Biochemist: How can a minibinder cover exposed hydrophobic patches while accommodating the charges around them? That is the problem posed by mitochondrial inner membrane protease subunit 1 from Saccharomyces cerevisiae.

The target sequence is: TVGTLPIWSKTFSYAIRSLCFLHIIHMYAYEFTETRGESMLPTLSATNDYVHVLKNFQNGRGIKMGDCIVALKPTDPNHRICKRVTGMPGDLVLVDPSTIVNYVGDVLVDEERFGTYIKVPEGHVWVTGDNLSHSLDSRTYNALPMGLIMGKIVAANNFDKPFWDGSIRNIWGFKWINNTFLDVQAKSN

The starting binder is: GITYDELYDLLYEKYKGKIPELVDPEYLLNRFTSIILHHIQMEEKVRKYLGDDGDDDDDDDDDDDFN

Backbone model:
């Protein structure tokens, strides 16, 4: 009969259950995946950055101004993008903040384009990369439909950093990706 | 570098009288100030990331992708 299982078949059963559980978590709640490109420098490095993504923010549920998100690329949905939300639905947003950044940096700017703003449509967010000079974002493809949002980035590792640098909090370049805009968001409601 | 209050005051003078009546000007200016200061800080950090002689890369219009 098959009334008892040997020790190694129990081990195999637990191994399979663990793998299935991890697969389900990866499908529905959490993703750990590599990013590339320069658009989020210095928040994310151009090489060997891996991000911790919470997927329970799909369709923009719970997303706040200043969050870093993963979304489908609006010009090519076979690809994904990583950007920071800099405008919420119904907000007035700076179309191109680089003109003011350059003005403060004593770079000559076009006064006519200084601080131009538009209203973000309902069901959309405005997204920009942290590295404005090397980012294709809402300044190019306009406000991002919230339905394209796949998740929120909460932390990153960089595997160009050593496993151990003297602090347990920095294993493989670990860092939290914090939202420093929360105080402004609280005032908006 | 420029402080939050200095930047807020600069934006206040530039947008004075140009904000729609139904929009809270204090909220809008604080939001704009936060975004601009964020990008000023990011630009400074990028310069340090690339080093003191960090010229612009010759990278084309590359976008973020996941592998």
């Amino acid at each position: 009969t098959v009334g008892t299982l040997p020790i190694w078949s129990k081990t195999f059963s637990y191994a399979i259950r663990s793998l299935c559980f991890l697969h389900i978590i990866h499908m529905y709640a959490y993703e750990f995946t590599e990013t590339r490109g320069e658009s989020m420098l210095p928040t994310l490095s151009a090489t060997n950055d891996y991000v911790h993504v919470l997927k329970n923010f799909q369709n923009g549920r719970g997303i706040k101004m200043g969050d870093c998100i993963v979304a489908l690329k609006p010009t090519d949905p076979n690809h994904r993008i990583c950007k920071r939300v800099t405008g919420m639905p119904g907000d007035l947003v700076l179309v191109d903040p680089s003109t003011i950044v350059n003005y403060v940096g004593d770079v000559l700017v076009d006064e006519e384009r200084f601080g131009t703003y538009i209203k973000v449509p309902e069901g959309h967010v405005w997204v920009t990369g942290d590295n404005l000079s090397h980012s294709l974002d809402s300044r190019t493809y306009n406000a991002l439909p919230m339905g394209l949002i796949m998740g929120k980035i909460v932390a990153a590792n960089n595997f160009d950093k050593p496993f151990w640098d003297g602090s347990i909090r920095n294993i493989w370049g670990f860092k939290w990706i914090n939202n420093t805009f929360l105080d402004v968001q609280a005032k908006s409601n | 570098g420029i402080t939050y209050d200095e930047l807020y005051d600069l934006l206040y003078e530039k947008y004075k009288g140009k904000i729609p009546e139904l929009v809270d000007p204090e909220y809008l200016l604080n939001r704009f100030t936060s975004i601009i200061l964020h990008h000023i800080q990011m630009e400074e950090k990028v310069r340090k990331y690339l080093g003191d002689d960090g010229d612009d890369d010759d990278d084309d219009d590359d976008d973020d992708d996941f592998n």

Structural biologist: All structures and binding effects here are predicted by computation, with none measured in a laboratory. The binder starts with two helices against a largely nonpolar surface and an acidic tail near basic side chains. I label target residues as such; the rest belong to the binder.

Biochemist: What happens with K14→L and G54→Y?

Structural biologist: This variant is superior by the score and becomes the baseline. In the first helix, L14 gives up a salt bridge to target E111 but still rests against target F114. In the loop after the second helix, Y54 reaches target E38 and H134, hydrogen bonding to the glutamate, where glycine has no lasting contact. Either replacement could supply the gain.

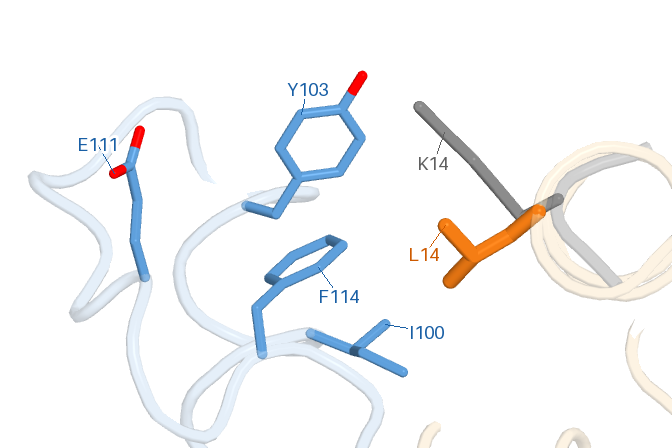
K14→L is shown near target E111 and F114, with the old side chain gray, the new one orange and target residues blue. Only one of the repeated predictions is pictured each time, with dashes for its possible hydrogen bonds; some don't hold up in repeat predictions, and the text doesn't count them.

Biochemist: What about I35→V, D58→S and D59→S?

Structural biologist: The result is slightly superior, so all three carry forward. In the second helix, V35 keeps target P97 and exchanges target M65 for F181. Neither tail serine finds a steady partner, but removing D59 may relieve repulsion from target E38.

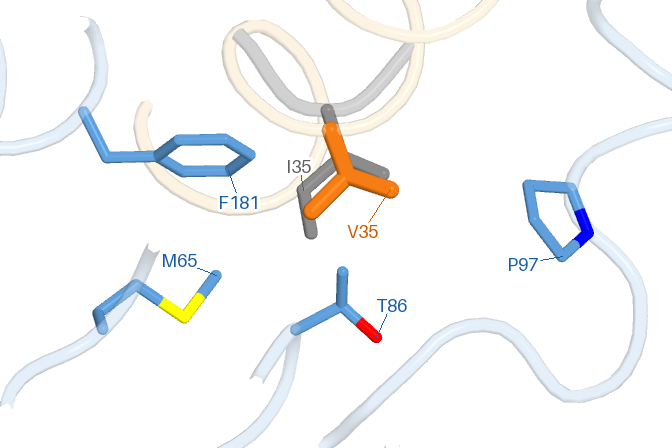
I35→V is shown among target M65, T86, P97 and F181.

Biochemist: And L28→F, F32→L and S34→A, in the second helix?

Structural biologist: They come out about level, leaving the baseline unchanged. F32 spans target L92, V93, L94 and Y117, whereas leucine reaches only target L94. F28 and A34 keep their predecessors' partners, target L92 and F181 respectively. Gains and losses might be cancelling.

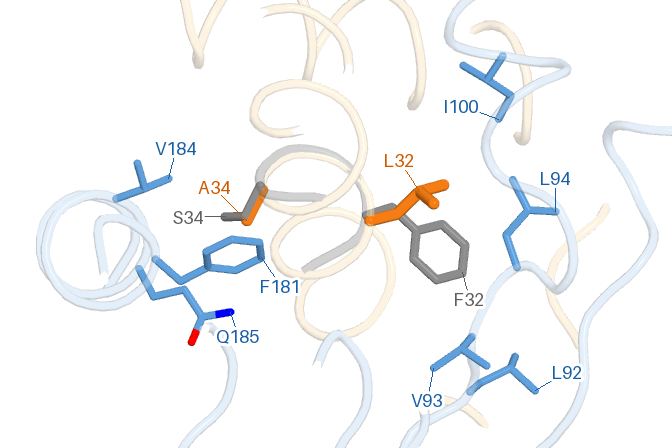
F32→L and S34→A appear with target L92, L94 and F181.

Biochemist: How do V46→I and Y49→E fare?

Structural biologist: By the score they roughly tie, and neither is kept. Near the second helix's end, I46 adds target N131 to valine's partners, target L41 and P42. E49 loses tyrosine's contact with target L41 and only grazes target P42.

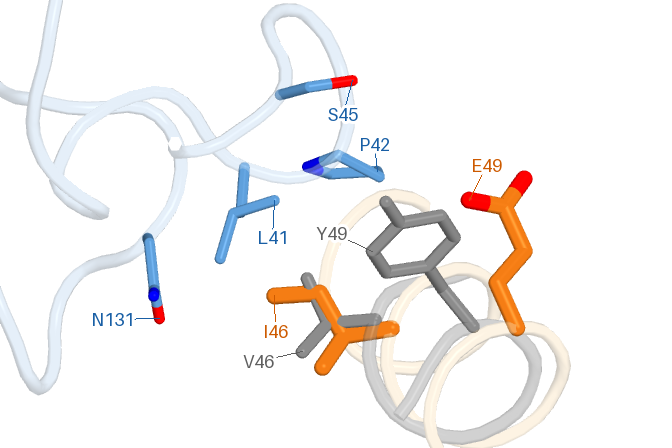
V46→I and Y49→E appear beside target L41, P42 and N131.

Biochemist: What do F32→A and I36→S do?

Structural biologist: That variant is far inferior and is discarded. A32 loses all the ring's contacts. I36 lies against target L94, P97, I100 and V101, while serine retains only target I100. Shrinking both side chains probably leaves the hydrophobic center of the interface underfilled.

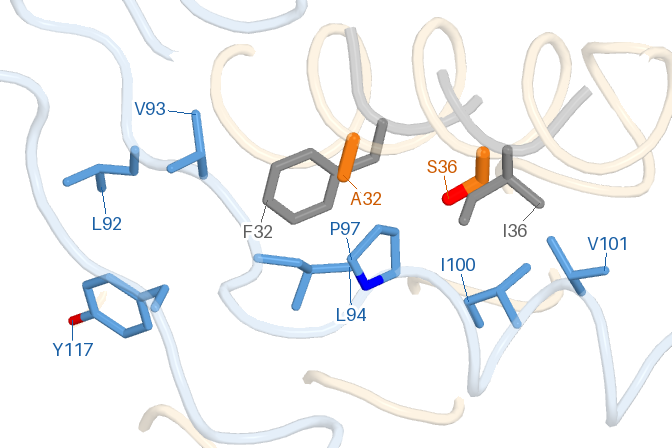
F32→A and I36→S are drawn with target L92, L94, I100 and Y117.

Biochemist: Suppose L28→F, S34→A, V46→I and L50→F come together?

Structural biologist: The combination is superior by the score and is the new baseline. F28 adds target Y117, A34 adds target V184, and I46 adds target N131. F50 settles against target L41, where leucine has no stable contact. Broader packing along the helix plausibly helps. Only F50 is absent from the earlier ties, though its contribution is not isolated.

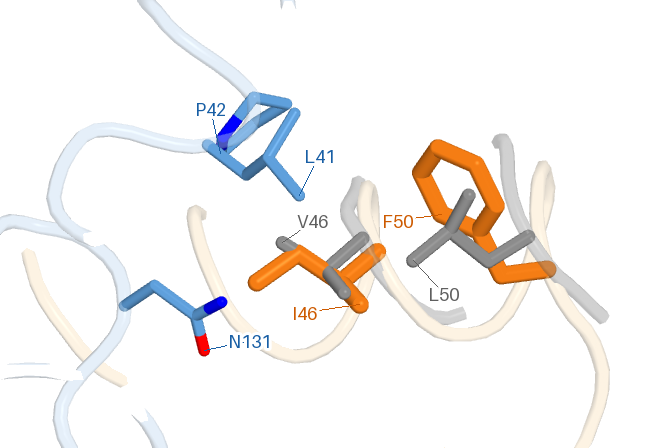
V46→I and L50→F are shown with target L41, P42 and N131.

Biochemist: What follows from Y4→F, Y54→K, D64→T and N67→Q?

Structural biologist: This variant is inferior, so the baseline stands. K54 loses tyrosine's hydrogen bonds to target E38 and N131, and F4 moves from target V184 to L182. T64 trades a salt bridge with target K73 for hydrogen bonds to target S39 and M40, while Q67 pairs backbones with target E34. The binder also shifts, losing first-helix contacts with target I100 and Y103, so the cause is hard to localize.

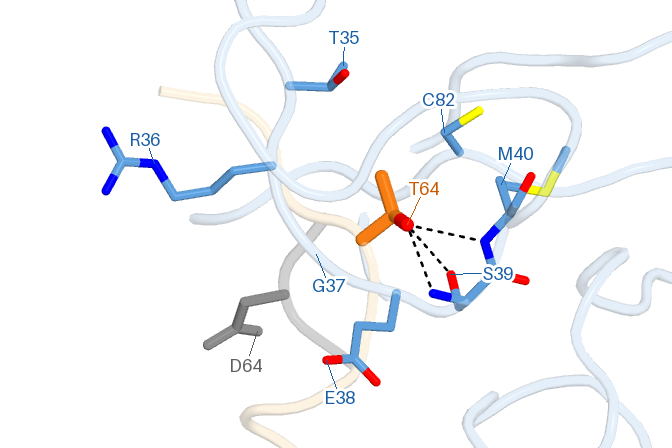
D64→T appears near target R36, S39 and M40, with the old binder overlaid on the new pose.

Biochemist: How does the tail respond to D64→L and D65→M?

Structural biologist: The outcome is essentially even, and both aspartates stay. Their salt bridges to target K73 and K83 disappear in this variant, but L64 pairs backbones with target R36, and M65 lies against target T35, V70 and R80. Packing may compensate for the lost charge pairs.

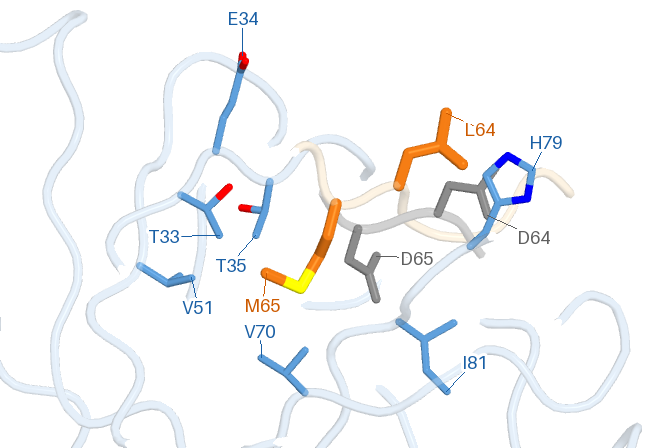
D64→L and D65→M appear near target T35, V70 and H79, with the old binder overlaid on the new pose.

Biochemist: What about H39→I, K45→A and I46→L in the second helix?

Structural biologist: By the score this is inferior, and it is set aside. I39 keeps target P97 and L132 but exchanges target D130 for V101. Positions 45 and 46 retain their partners. Histidine may better suit a spot bordered by a carboxylate, although contacts near the binder's amino terminus also disappear.

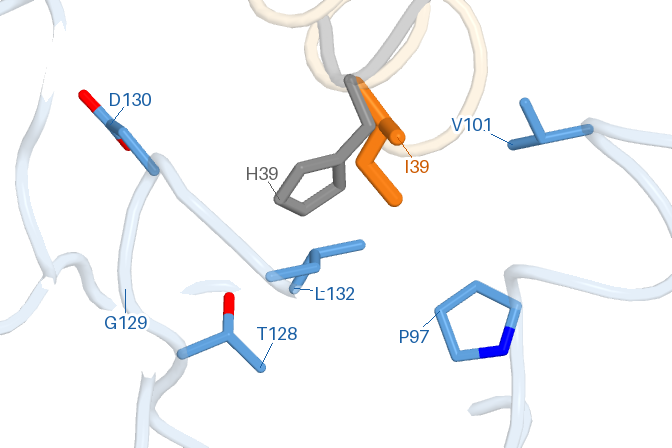
H39→I is drawn among target P97, V101, D130 and L132.

Biochemist: And the reversions A34→S, Y54→G and S59→D?

Structural biologist: They are about equivalent to the baseline, which stays. S34 gains a hydrogen bond to target Q185, G54 loses tyrosine's contacts, and D59 again approaches the like-charged target E38. The contacts do not readily explain a tie, but Y54 appears dispensable in this combination.

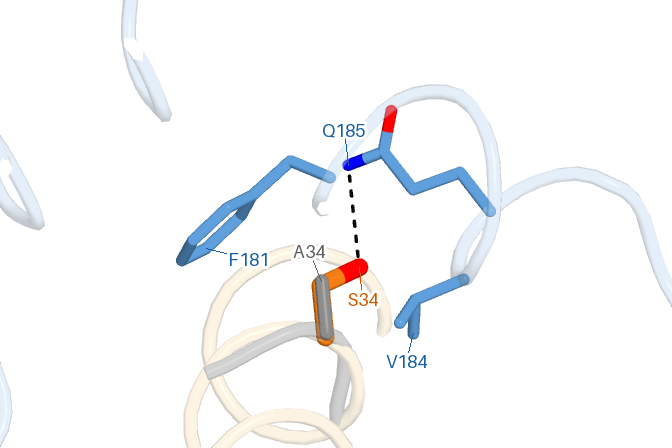
A34→S is shown beside target F181, V184 and Q185.

Biochemist: Where does F32→L with K45→E land?

Structural biologist: It is inferior by the score and is dropped. L32 again holds only target L94, while E45 touches target P42 as lysine does. Lost aromatic packing is a plausible cause, perhaps offset by the accompanying replacements in the earlier L32 variant, but the charge reversal could also matter.

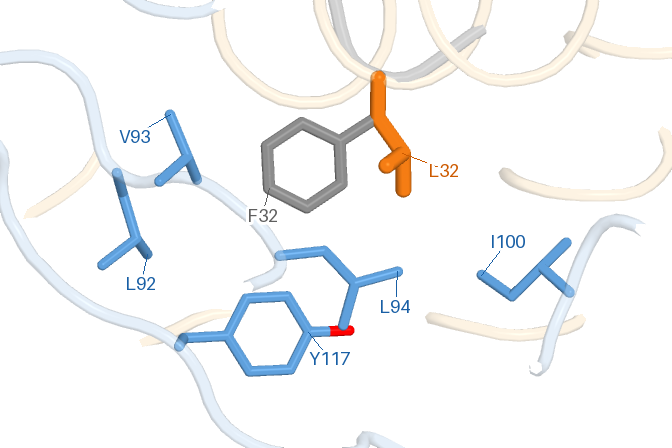
F32→L appears with target L92, V93, L94 and Y117.

Biochemist: What comes of Y27→I, I46→S and F66→M?

Structural biologist: The score hardly moves, so none is adopted. I27 loses the hydrogen bond to target D91, and S46 merely brushes target L41 and P42. In the tail, M66 keeps target T33, T35, V70 and R80 but loses target V51, I81 and C82. Flexible, nonpolar methionine may partly substitute for the ring; why the other losses cost so little is unclear.

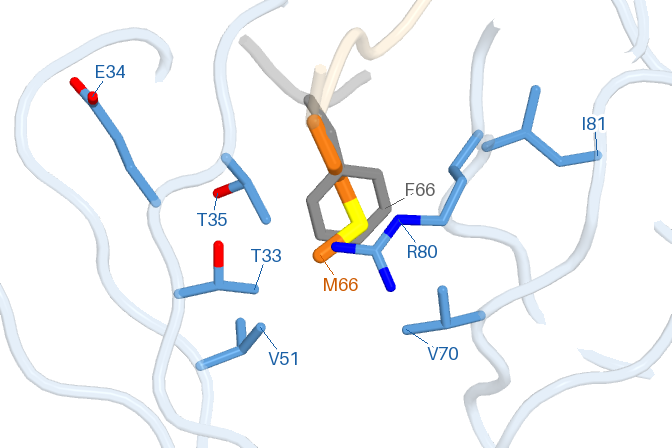
F66→M is drawn among target T33, T35, V70 and R80.

Biochemist: How about A34→S, E43→R and D60→S?

Structural biologist: This variant is on a par with the baseline and does not displace it. S34 keeps target F181 but loses target V184. R43 sits more fully against target V101 than glutamate does and hydrogen bonds to target N102, while S60 newly meets target L136. The added contacts bring no evident net benefit.

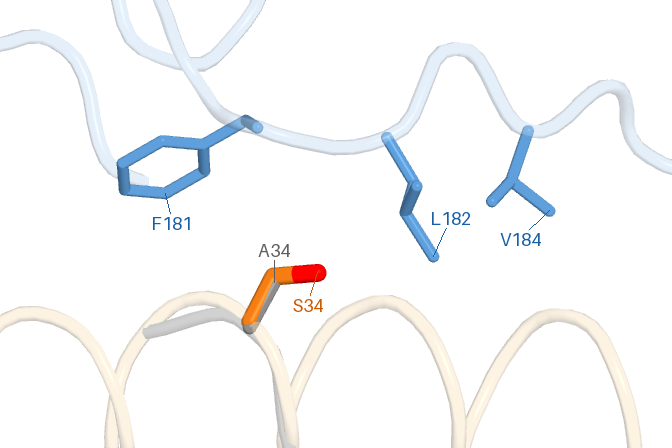
A34→S appears near target F181, L182 and V184.

Biochemist: What is the effect of K45→V and D65→S?

Structural biologist: They finish roughly level, and the baseline remains. V45 still touches target P42. S65 preserves backbone pairing with target R36 but loses aspartate's other interactions, including the salt bridge to target K83. As with M65 in the binder, that bridge seems optional.

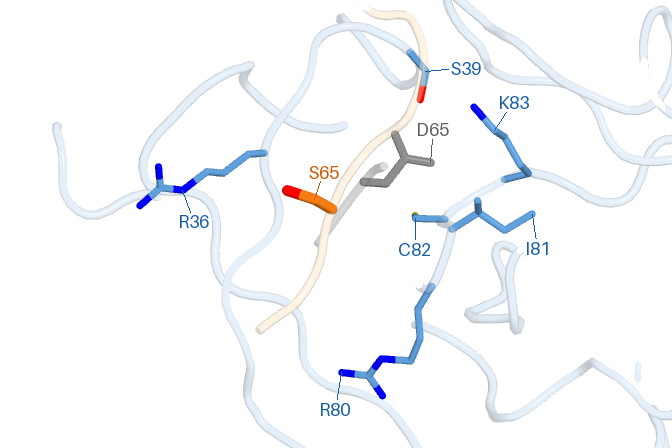
D65→S is shown with target R36, S39, R80 and K83.

Biochemist: And H39→M, I46→F and D63→K?

Structural biologist: The variant is far inferior by the score and is rejected. M39 exchanges target D130 for T128, and F46 keeps only target L41. K63 loses aspartate's salt bridge to target K73 and touches target G37 instead. First-helix contacts also rearrange. Lost polarity, excess bulk and charge repulsion are all possible causes.

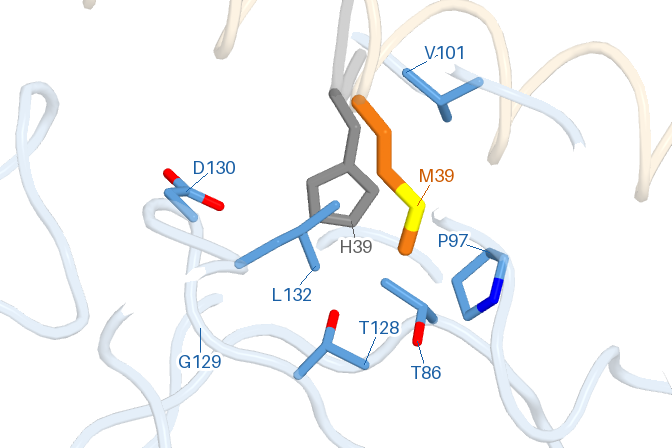
H39→M is drawn with target P97, T128, D130 and L132.

Biochemist: Which design is best overall?

Structural biologist: The one combining K14→L, L28→F, S34→A, I35→V, V46→I, L50→F, G54→Y, D58→S and D59→S. It is far superior to the start by the score, with moderate confidence in its predicted interface.

Its sequence is: GITYDELYDLLYELYKGKIPELVDPEYFLNRFTAVILHHIQMEEKIRKYFGDDYDDDSSDDDDDDFN

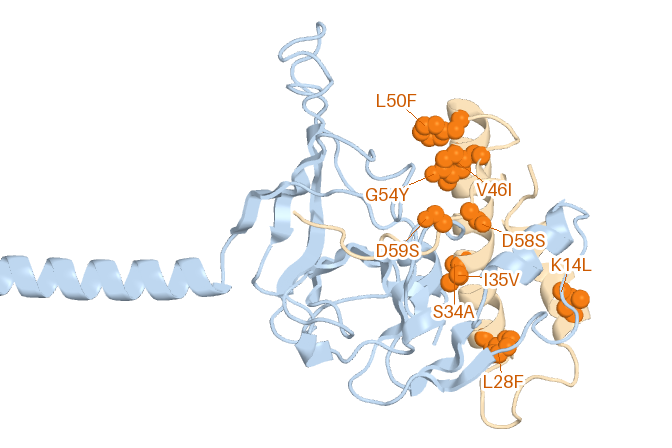
The final complex shows the target in pale blue and the binder in pale orange, with side chains that differ from the start as orange spheres.

Biochemist: What does this target want from a binder?

Structural biologist: The predictions favor a well-filled hydrophobic center: aromatic F32 over target L92, V93, L94 and Y117, with branched I36 against target L94 and I100. They favor extending that packing with F28, A34, I46 and F50 as a group, and retaining polar H39 beside target D130. H38 hydrogen bonds to target R84 and D130, though no replacement tests it. In the tail, they accept phenylalanine or methionine at 66 and uncharged residues at 64 and 65.

They disfavor shrinking 32 and 36 together, and combinations that make 39 nonpolar, put lysine at 54, or reverse the charge at 45 or 63. Because those replacements all come with others, each individual warning remains an inference.